Changes to a nanobody against an actinomycete glutathione S-transferase

The target, glutathione S-transferase from Actinomycetes: MILHICPRDAWDPSAASYEGDTLATEGFIHCSPPDWVHVPATARFRGRTDLLVLEIDPALVDVPVVWEDGVPPSPDGRQFPHIYGPLPVSAVMTVSPYPPREDGSFPPLG

The starting nanobody, numbered sequentially along its chain: QVQLQESGGGLVQPGGSLRLSCAASGFTFSDKIMYWVRQAPEKGLEWVSTIMPDGTRTYYKESVKGRFTVSRDNAKNTLYLQMNSLKPEDAAQYYCATNLRDSSGPLEVYRGQGTQVTVSS

All structures and binding outcomes here were predicted from modelled interfaces, not measured.

The first mutant was S104→N in CDR3, where the serine only grazed target P73. The predicted effect on binding was about neutral, and the starting design remained the current lead. The asparagine made no lasting contact, so this position probably contributed little either way.

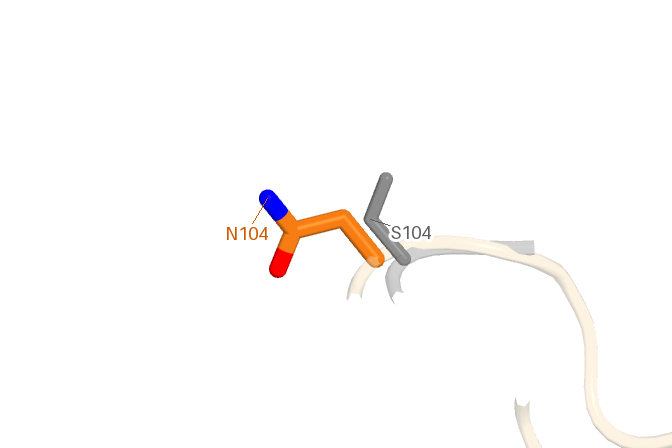
Binder S104→N, old side chain gray and new orange, with no target residue (blue in the close-ups) near enough to draw. Here and below, any dashes link polar atoms that lie close in one sampled model; the description keeps to bonds found in a majority of the models.

V109→I added a carbon to a CDR3 valine that rested against target E26. In silico, the change lowered affinity sharply, and it was dropped. The mutant had no reliable placement on the target, leaving no contacts to explain why so small a change cost so much.

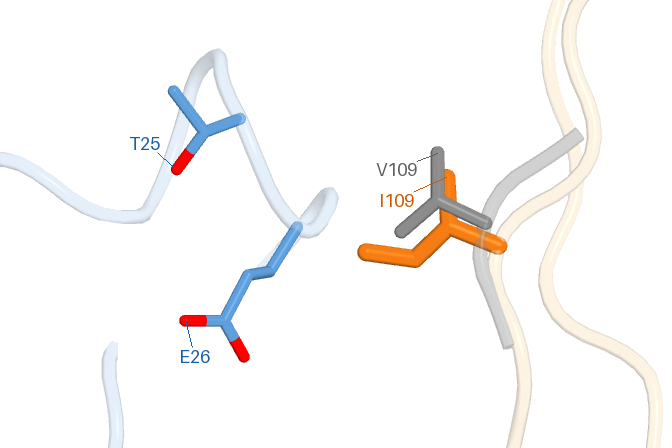
Binder V109→I beside target T25 and E26.

Next came R57→K + N99→F + G105→R. In CDR2, R57 had no persistent partner, while in CDR3, N99 hydrogen-bonded to the backbone of target E26 and G105 brushed target P73. The short version was worse predicted binding, and none was kept. The nanobody sat differently, with K57 forming a salt bridge to target E19, F99 against target P64, V66 and Y84, and R105 free. A phenylalanine side chain cannot make asparagine's hydrogen bond, which may have encouraged the shift.

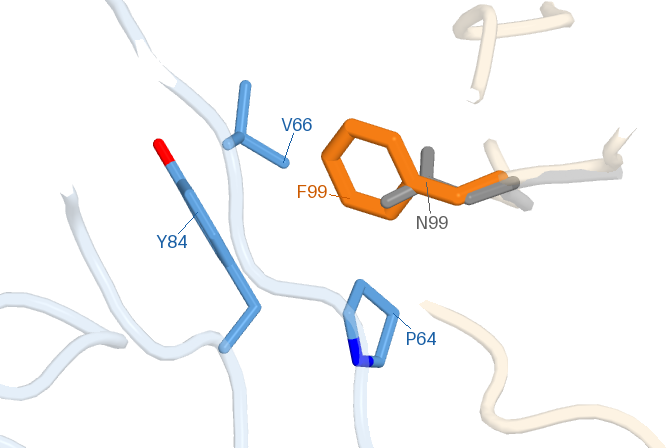
Binder N99→F with target P64, V66 and Y84, the old binder overlaid on the new pose.

I33→M altered a CDR1 residue that leaned on target Y84. The computed effect on binding was negative, so isoleucine stayed. Methionine kept that contact and also reached target P64. Perhaps the extra reach did not repay the cost of ordering a more flexible side chain.

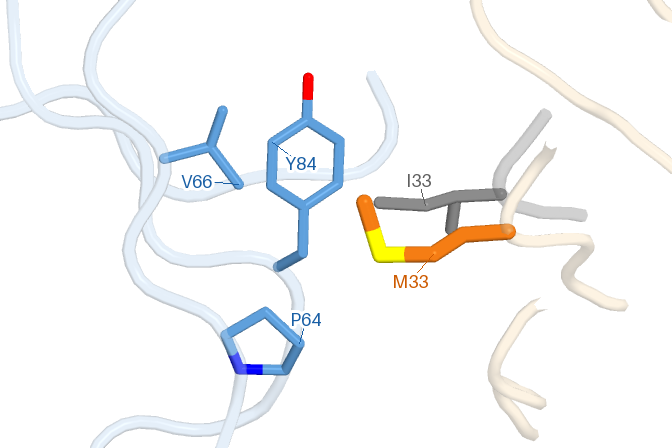
Binder I33→M with target P64, V66 and Y84.

P106→K + V109→T replaced a CDR3 proline that skimmed target P73 and the valine lying on target E26. In silico, the pair lowered affinity and was set aside. K106 still skimmed P73, while T109 only grazed target T25 and E26. Binder L107 gained target V71, but binder R101 lost its salt bridge to target D69. That loss or the looser fit at 109 could have been responsible.

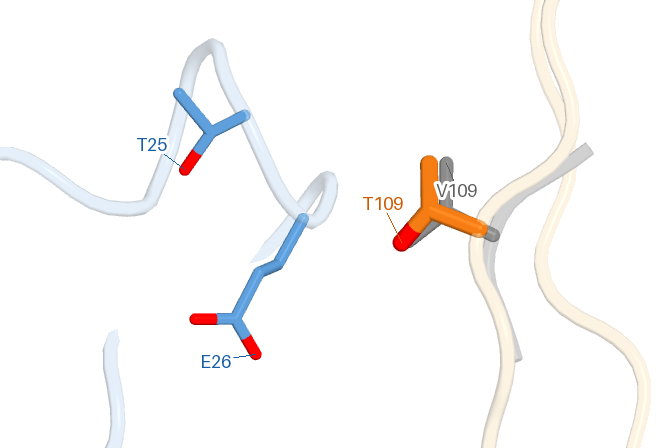
Binder V109→T next to target T25 and E26.

R101→K exchanged the CDR3 arginine that both lay against target D69 and formed a salt bridge with it. In short, better binding was predicted, and this mutant became the current lead. Lysine kept the salt bridge without the packing. The charge pairing apparently sufficed, although the contacts did not explain why lysine did better.

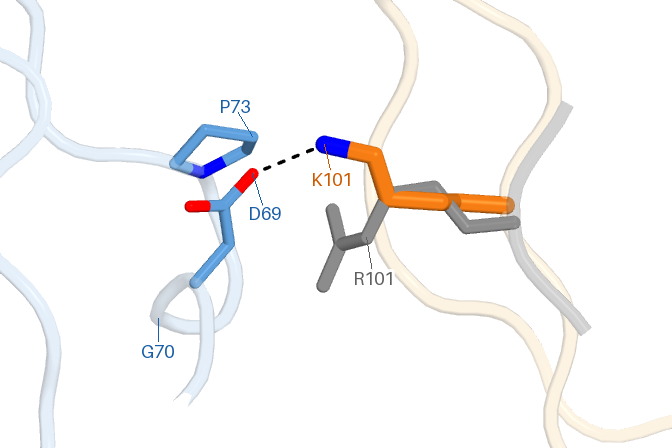
Binder R101→K with target D69, G70 and P73.

N99→Y + K101→R + P106→K changed the residues that bonded to the target's E26 backbone, paired with its D69 and brushed its P72 and P73, respectively. The predicted effect was strongly negative, and the current lead stood. The nanobody adopted another pose, with Y99 on target P64, V66 and Y84 and neither R101 nor K106 engaged. Phenylalanine at 99 had found the same patch, suggesting that a large ring there favored a different, poorer arrangement.

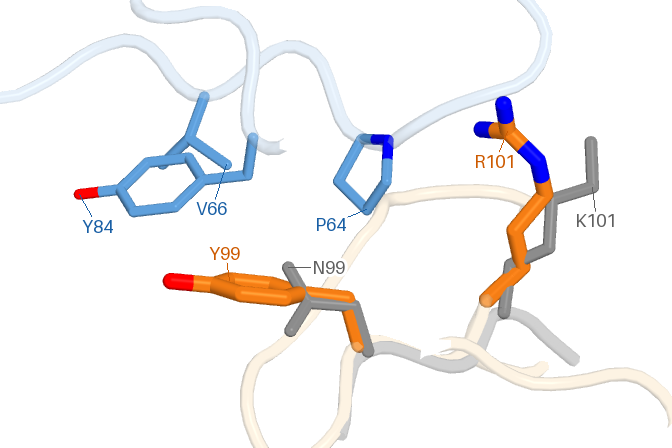
Binder N99→Y + K101→R with target P64, V66 and Y84, the old binder overlaid on the new pose.

N99→Y + L107→P replaced the asparagine bonded to target E26 and a CDR3 leucine nestled against target F28 and V71. In silico, affinity fell steeply, and the mutant was discarded. No dependable complex emerged. Loss of the asparagine's hydrogen bond was a plausible cause, but this mutant could not separate the two changes.

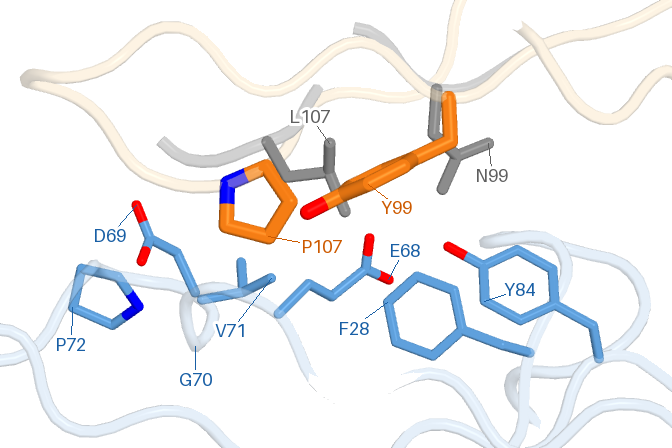
Binder N99→Y + L107→P overlaid on the earlier design's pose, near target F28, E68, V71 and Y84.

L107→P + V109→F changed that same leucine, on target F28 and V71, along with the valine on target E26. The prediction came down to better binding, and both changes entered the current lead. P107 sat against target F28 and E68, and F109 spread across target A24, T25 and E26. Elsewhere, binder I33 gained target P64, binder W47 gained target E19, and binder R57 bonded to the backbone of target D62. In exchange, the binder lost Y35's hydrogen bond to target E26, Y59's contact with target P64 and K101's salt bridge to target D69. The ring's broader coverage and a proline-stiffened CDR3 may both have helped.

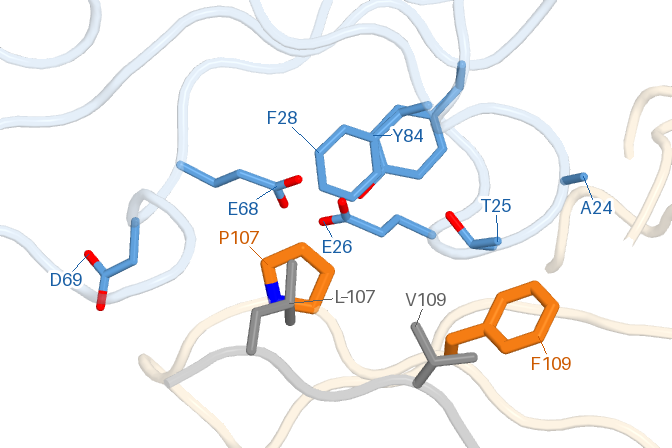
Binder L107→P + V109→F with target A24 to E26, F28 and E68.

F109→H swapped the ring covering target A24, T25 and E26 for a smaller, more polar one. The modelled effect on binding was strongly negative, so phenylalanine was retained. Histidine touched target E26 and hydrogen-bonded to its backbone but let go of A24 and T25. Covering this loop seemed to be worth more than the added bond.

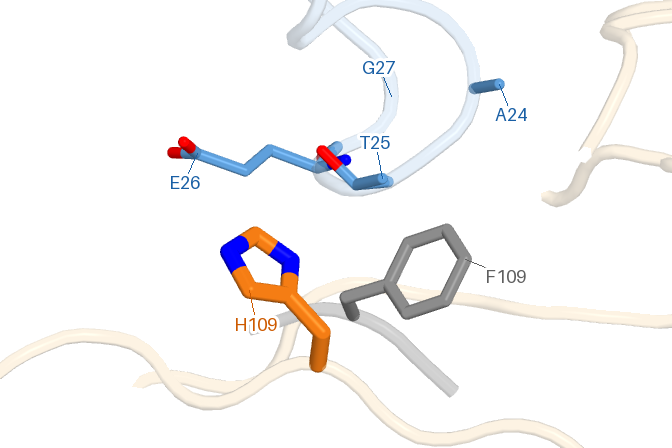
Binder F109→H with target A24 through G27.

P106→K + P107→L + F109→M altered CDR3 where P106 met target D69 and P73, P107 met target F28 and E68, and F109 covered target A24 to E26. In silico, affinity dropped a long way, and nothing was carried forward. K106 moved to target V71, L107 kept the proline's partners, and M109 missed target A24. Among other shifts, binder K101 regained its salt bridge to target D69, while binder W47 lost target E19 and binder R57 lost its bond to target D62. Reduced coverage at 109 may again have contributed.

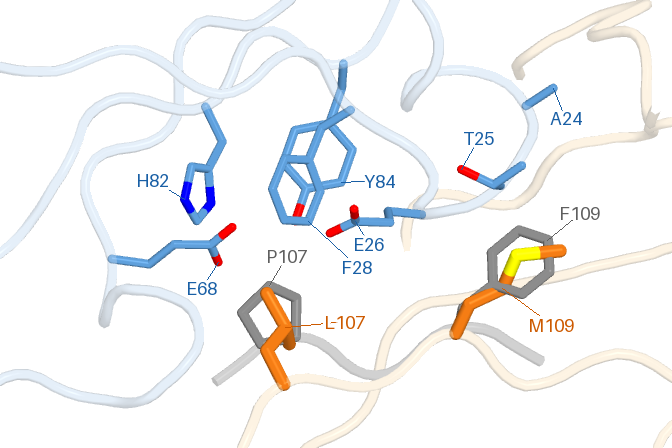
Binder P107→L + F109→M with target A24 to E26, F28 and E68.

R57→A trimmed the CDR2 arginine that hydrogen-bonded to the backbone of target D62. The short version was no appreciable change in predicted binding, and the current lead kept arginine. Alanine had no stable contact, implying that the bond added little, perhaps because water could replace it.

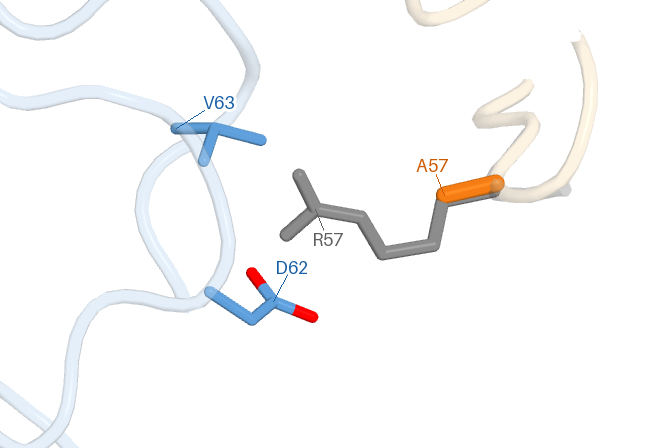
Binder R57→A near target D62 and V63.

P106→L replaced the proline lying against target D69 and P73. The predicted effect on binding was negative, and proline stayed. Leucine held only P73, and neighboring binder P107 lost target E68. Proline's constrained backbone probably helped position this stretch of CDR3.

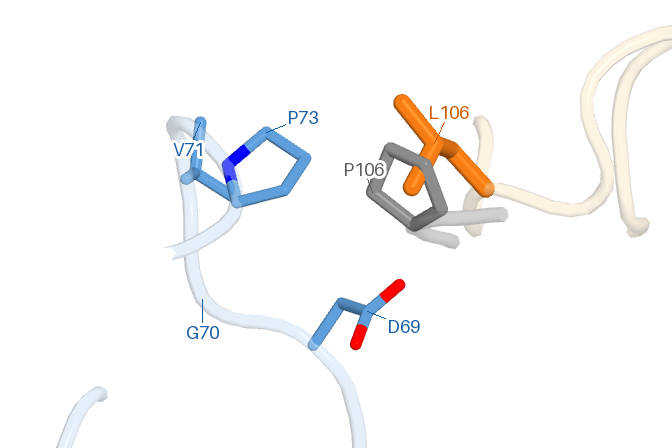
Binder P106→L with target D69, G70, V71 and P73.

K32→Y + Y35→N + F109→Y involved both CDR1 and CDR3. K32 had no regular partner, Y35 rested on target G27, and F109 covered target A24 to E26. In silico, the combination raised affinity, and it became the current lead. Y32 remained unengaged and N35 only brushed G27, whereas Y109 spanned target A24 through G27 and hydrogen-bonded to the A24 backbone. Tyrosine offers a broad ring and a hydroxyl, a plausible match for exposed loop backbone, but its contribution was not isolated from the CDR1 changes.

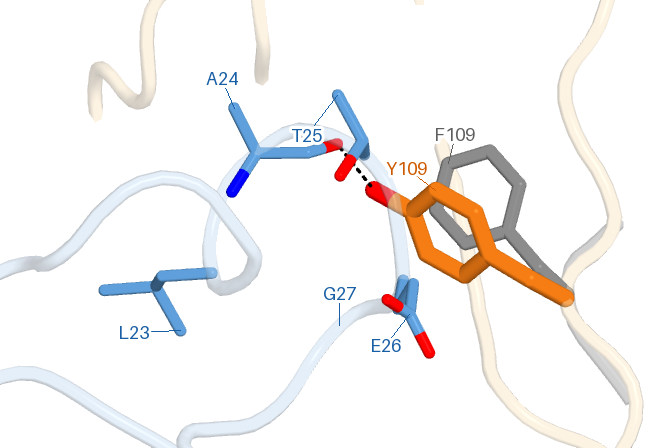
Binder F109→Y with target L23 through G27.

I33→V + Y59→R changed the isoleucine on target P64 and Y84 and a CDR2 tyrosine that lay against target V63 and P86 while bonding to the target's D62 backbone. In brief, much worse binding was predicted, and neither change was kept. The mutant could not be placed with any certainty. Either change might have weakened packing on this largely nonpolar patch, but there were no contacts to confirm it.

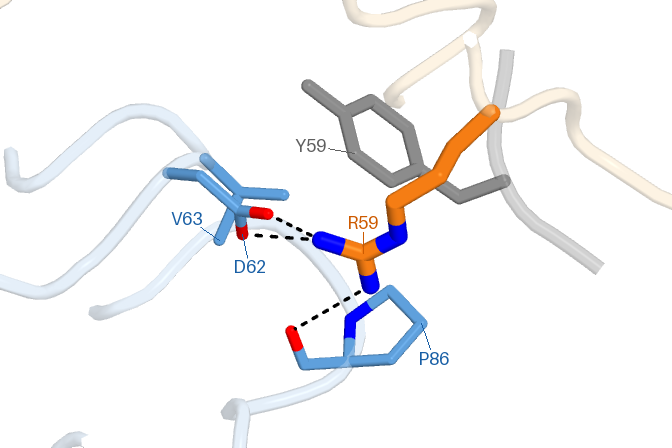
Binder Y59→R with target D62, V63 and P86.

N99→I + P106→K replaced the asparagine, now touching target Y84 as well as bonding to target E26, and the proline on target P73. The computed effect was strongly negative, leaving the current lead in place. I99 contacted target G27, F28 and Y84 without the hydrogen bond, K106 only grazed target D69 and V71, and binder P107 lost target V71. The added nonpolar contact apparently could not make up for losing both the bond and the proline.

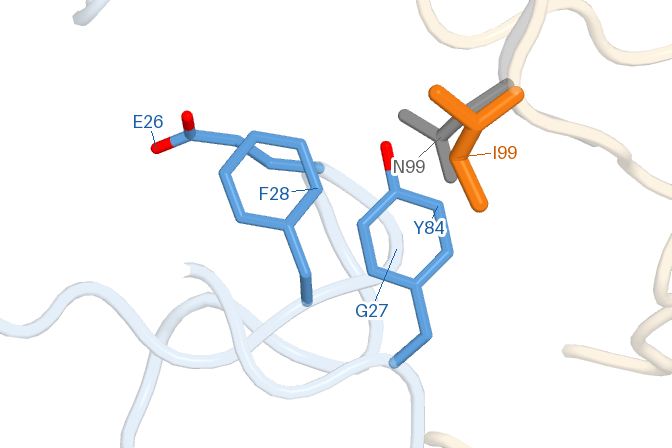
Binder N99→I with target E26, G27, F28 and Y84.

I33→E + N35→Y + Y109→F changed the isoleucine on target P64 and Y84, the asparagine brushing target G27, and the tyrosine bonded to target A24. In silico, affinity was far lower, and the mutant was rejected. E33 kept only Y84, Y35 lay on G27 and bonded to its backbone, and F109 lost A24 altogether. Binder P107 also lost target V71. A charge beside a nonpolar patch and the missing hydroxyl at 109 were both plausible costs.

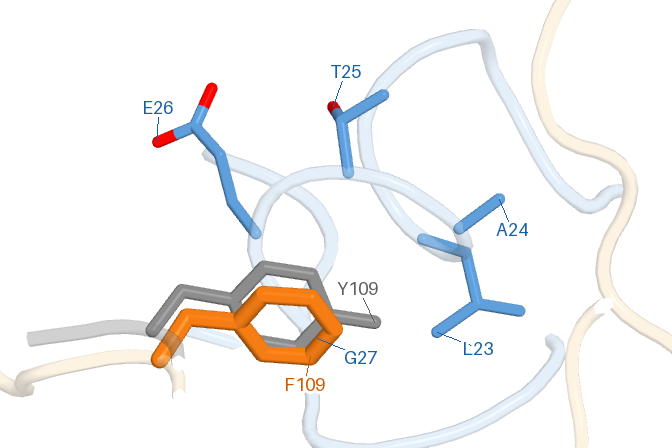
Binder Y109→F alongside target L23 through G27.

N35→H + Y59→D + G105→R replaced the asparagine skimming target G27, the tyrosine engaging target D62, V63 and P86, and a glycine grazing target D69. The upshot was worse predicted binding, so the current lead held. H35 met G27 and bonded to its backbone, D59 retained only P86, and R105 found no lasting partner. Binder R57 gained a salt bridge to target D62 and contact with target V63, but binder P107 lost target F28 and V71. The new polar bonds seemingly did not offset the lost packing.

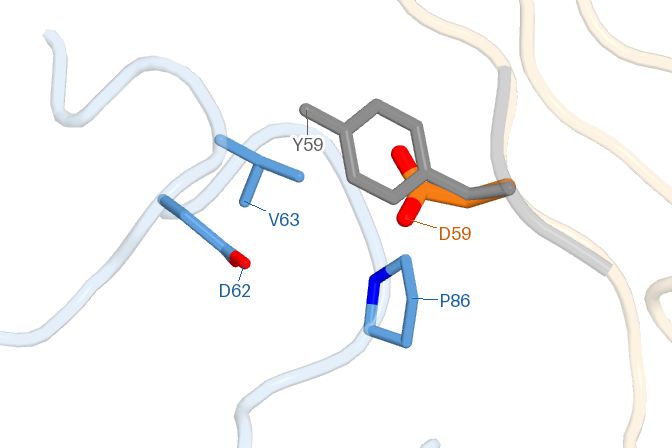
Binder Y59→D near target D62, V63 and P86.

The best design overall carried K32→Y + Y35→N + R101→K + L107→P + V109→Y and was predicted to bind far better than the start.

Its sequence: QVQLQESGGGLVQPGGSLRLSCAASGFTFSDYIMNWVRQAPEKGLEWVSTIMPDGTRTYYKESVKGRFTVSRDNAKNTLYLQMNSLKPEDAAQYYCATNLKDSSGPPEYYRGQGTQVTVSS

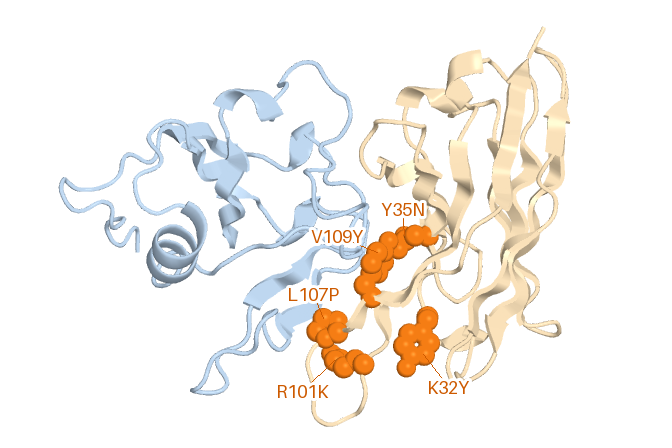
The whole final complex, target pale blue and binder pale orange, with side chains that differ from the start as orange spheres.

The predictions favored a binder that covered the target's A24 to G27 loop and bonded to its backbone. That meant a broad aromatic ring at binder position 109, tyrosine in the best design, and asparagine at 99. They also favored prolines at 106 and 107, facing target P73 and F28, and lysine at 101, which ended up paired with target E68. Binder I33 and Y59 supplied nonpolar and aromatic surface for target V63, P64, Y84 and P86. Binder V37, L45, W47 and M52 added packing, and K61 a salt bridge to target E19, though none of these was varied.

Alanine at binder position 57 and asparagine at 104 made little predicted difference. The predictions disfavored isoleucine or histidine at 109, methionine at 33 and leucine at 106. On the weaker evidence of combined changes, they also argued against aromatic or hydrophobic residues at 99 and charged ones at 33, 59 or 106.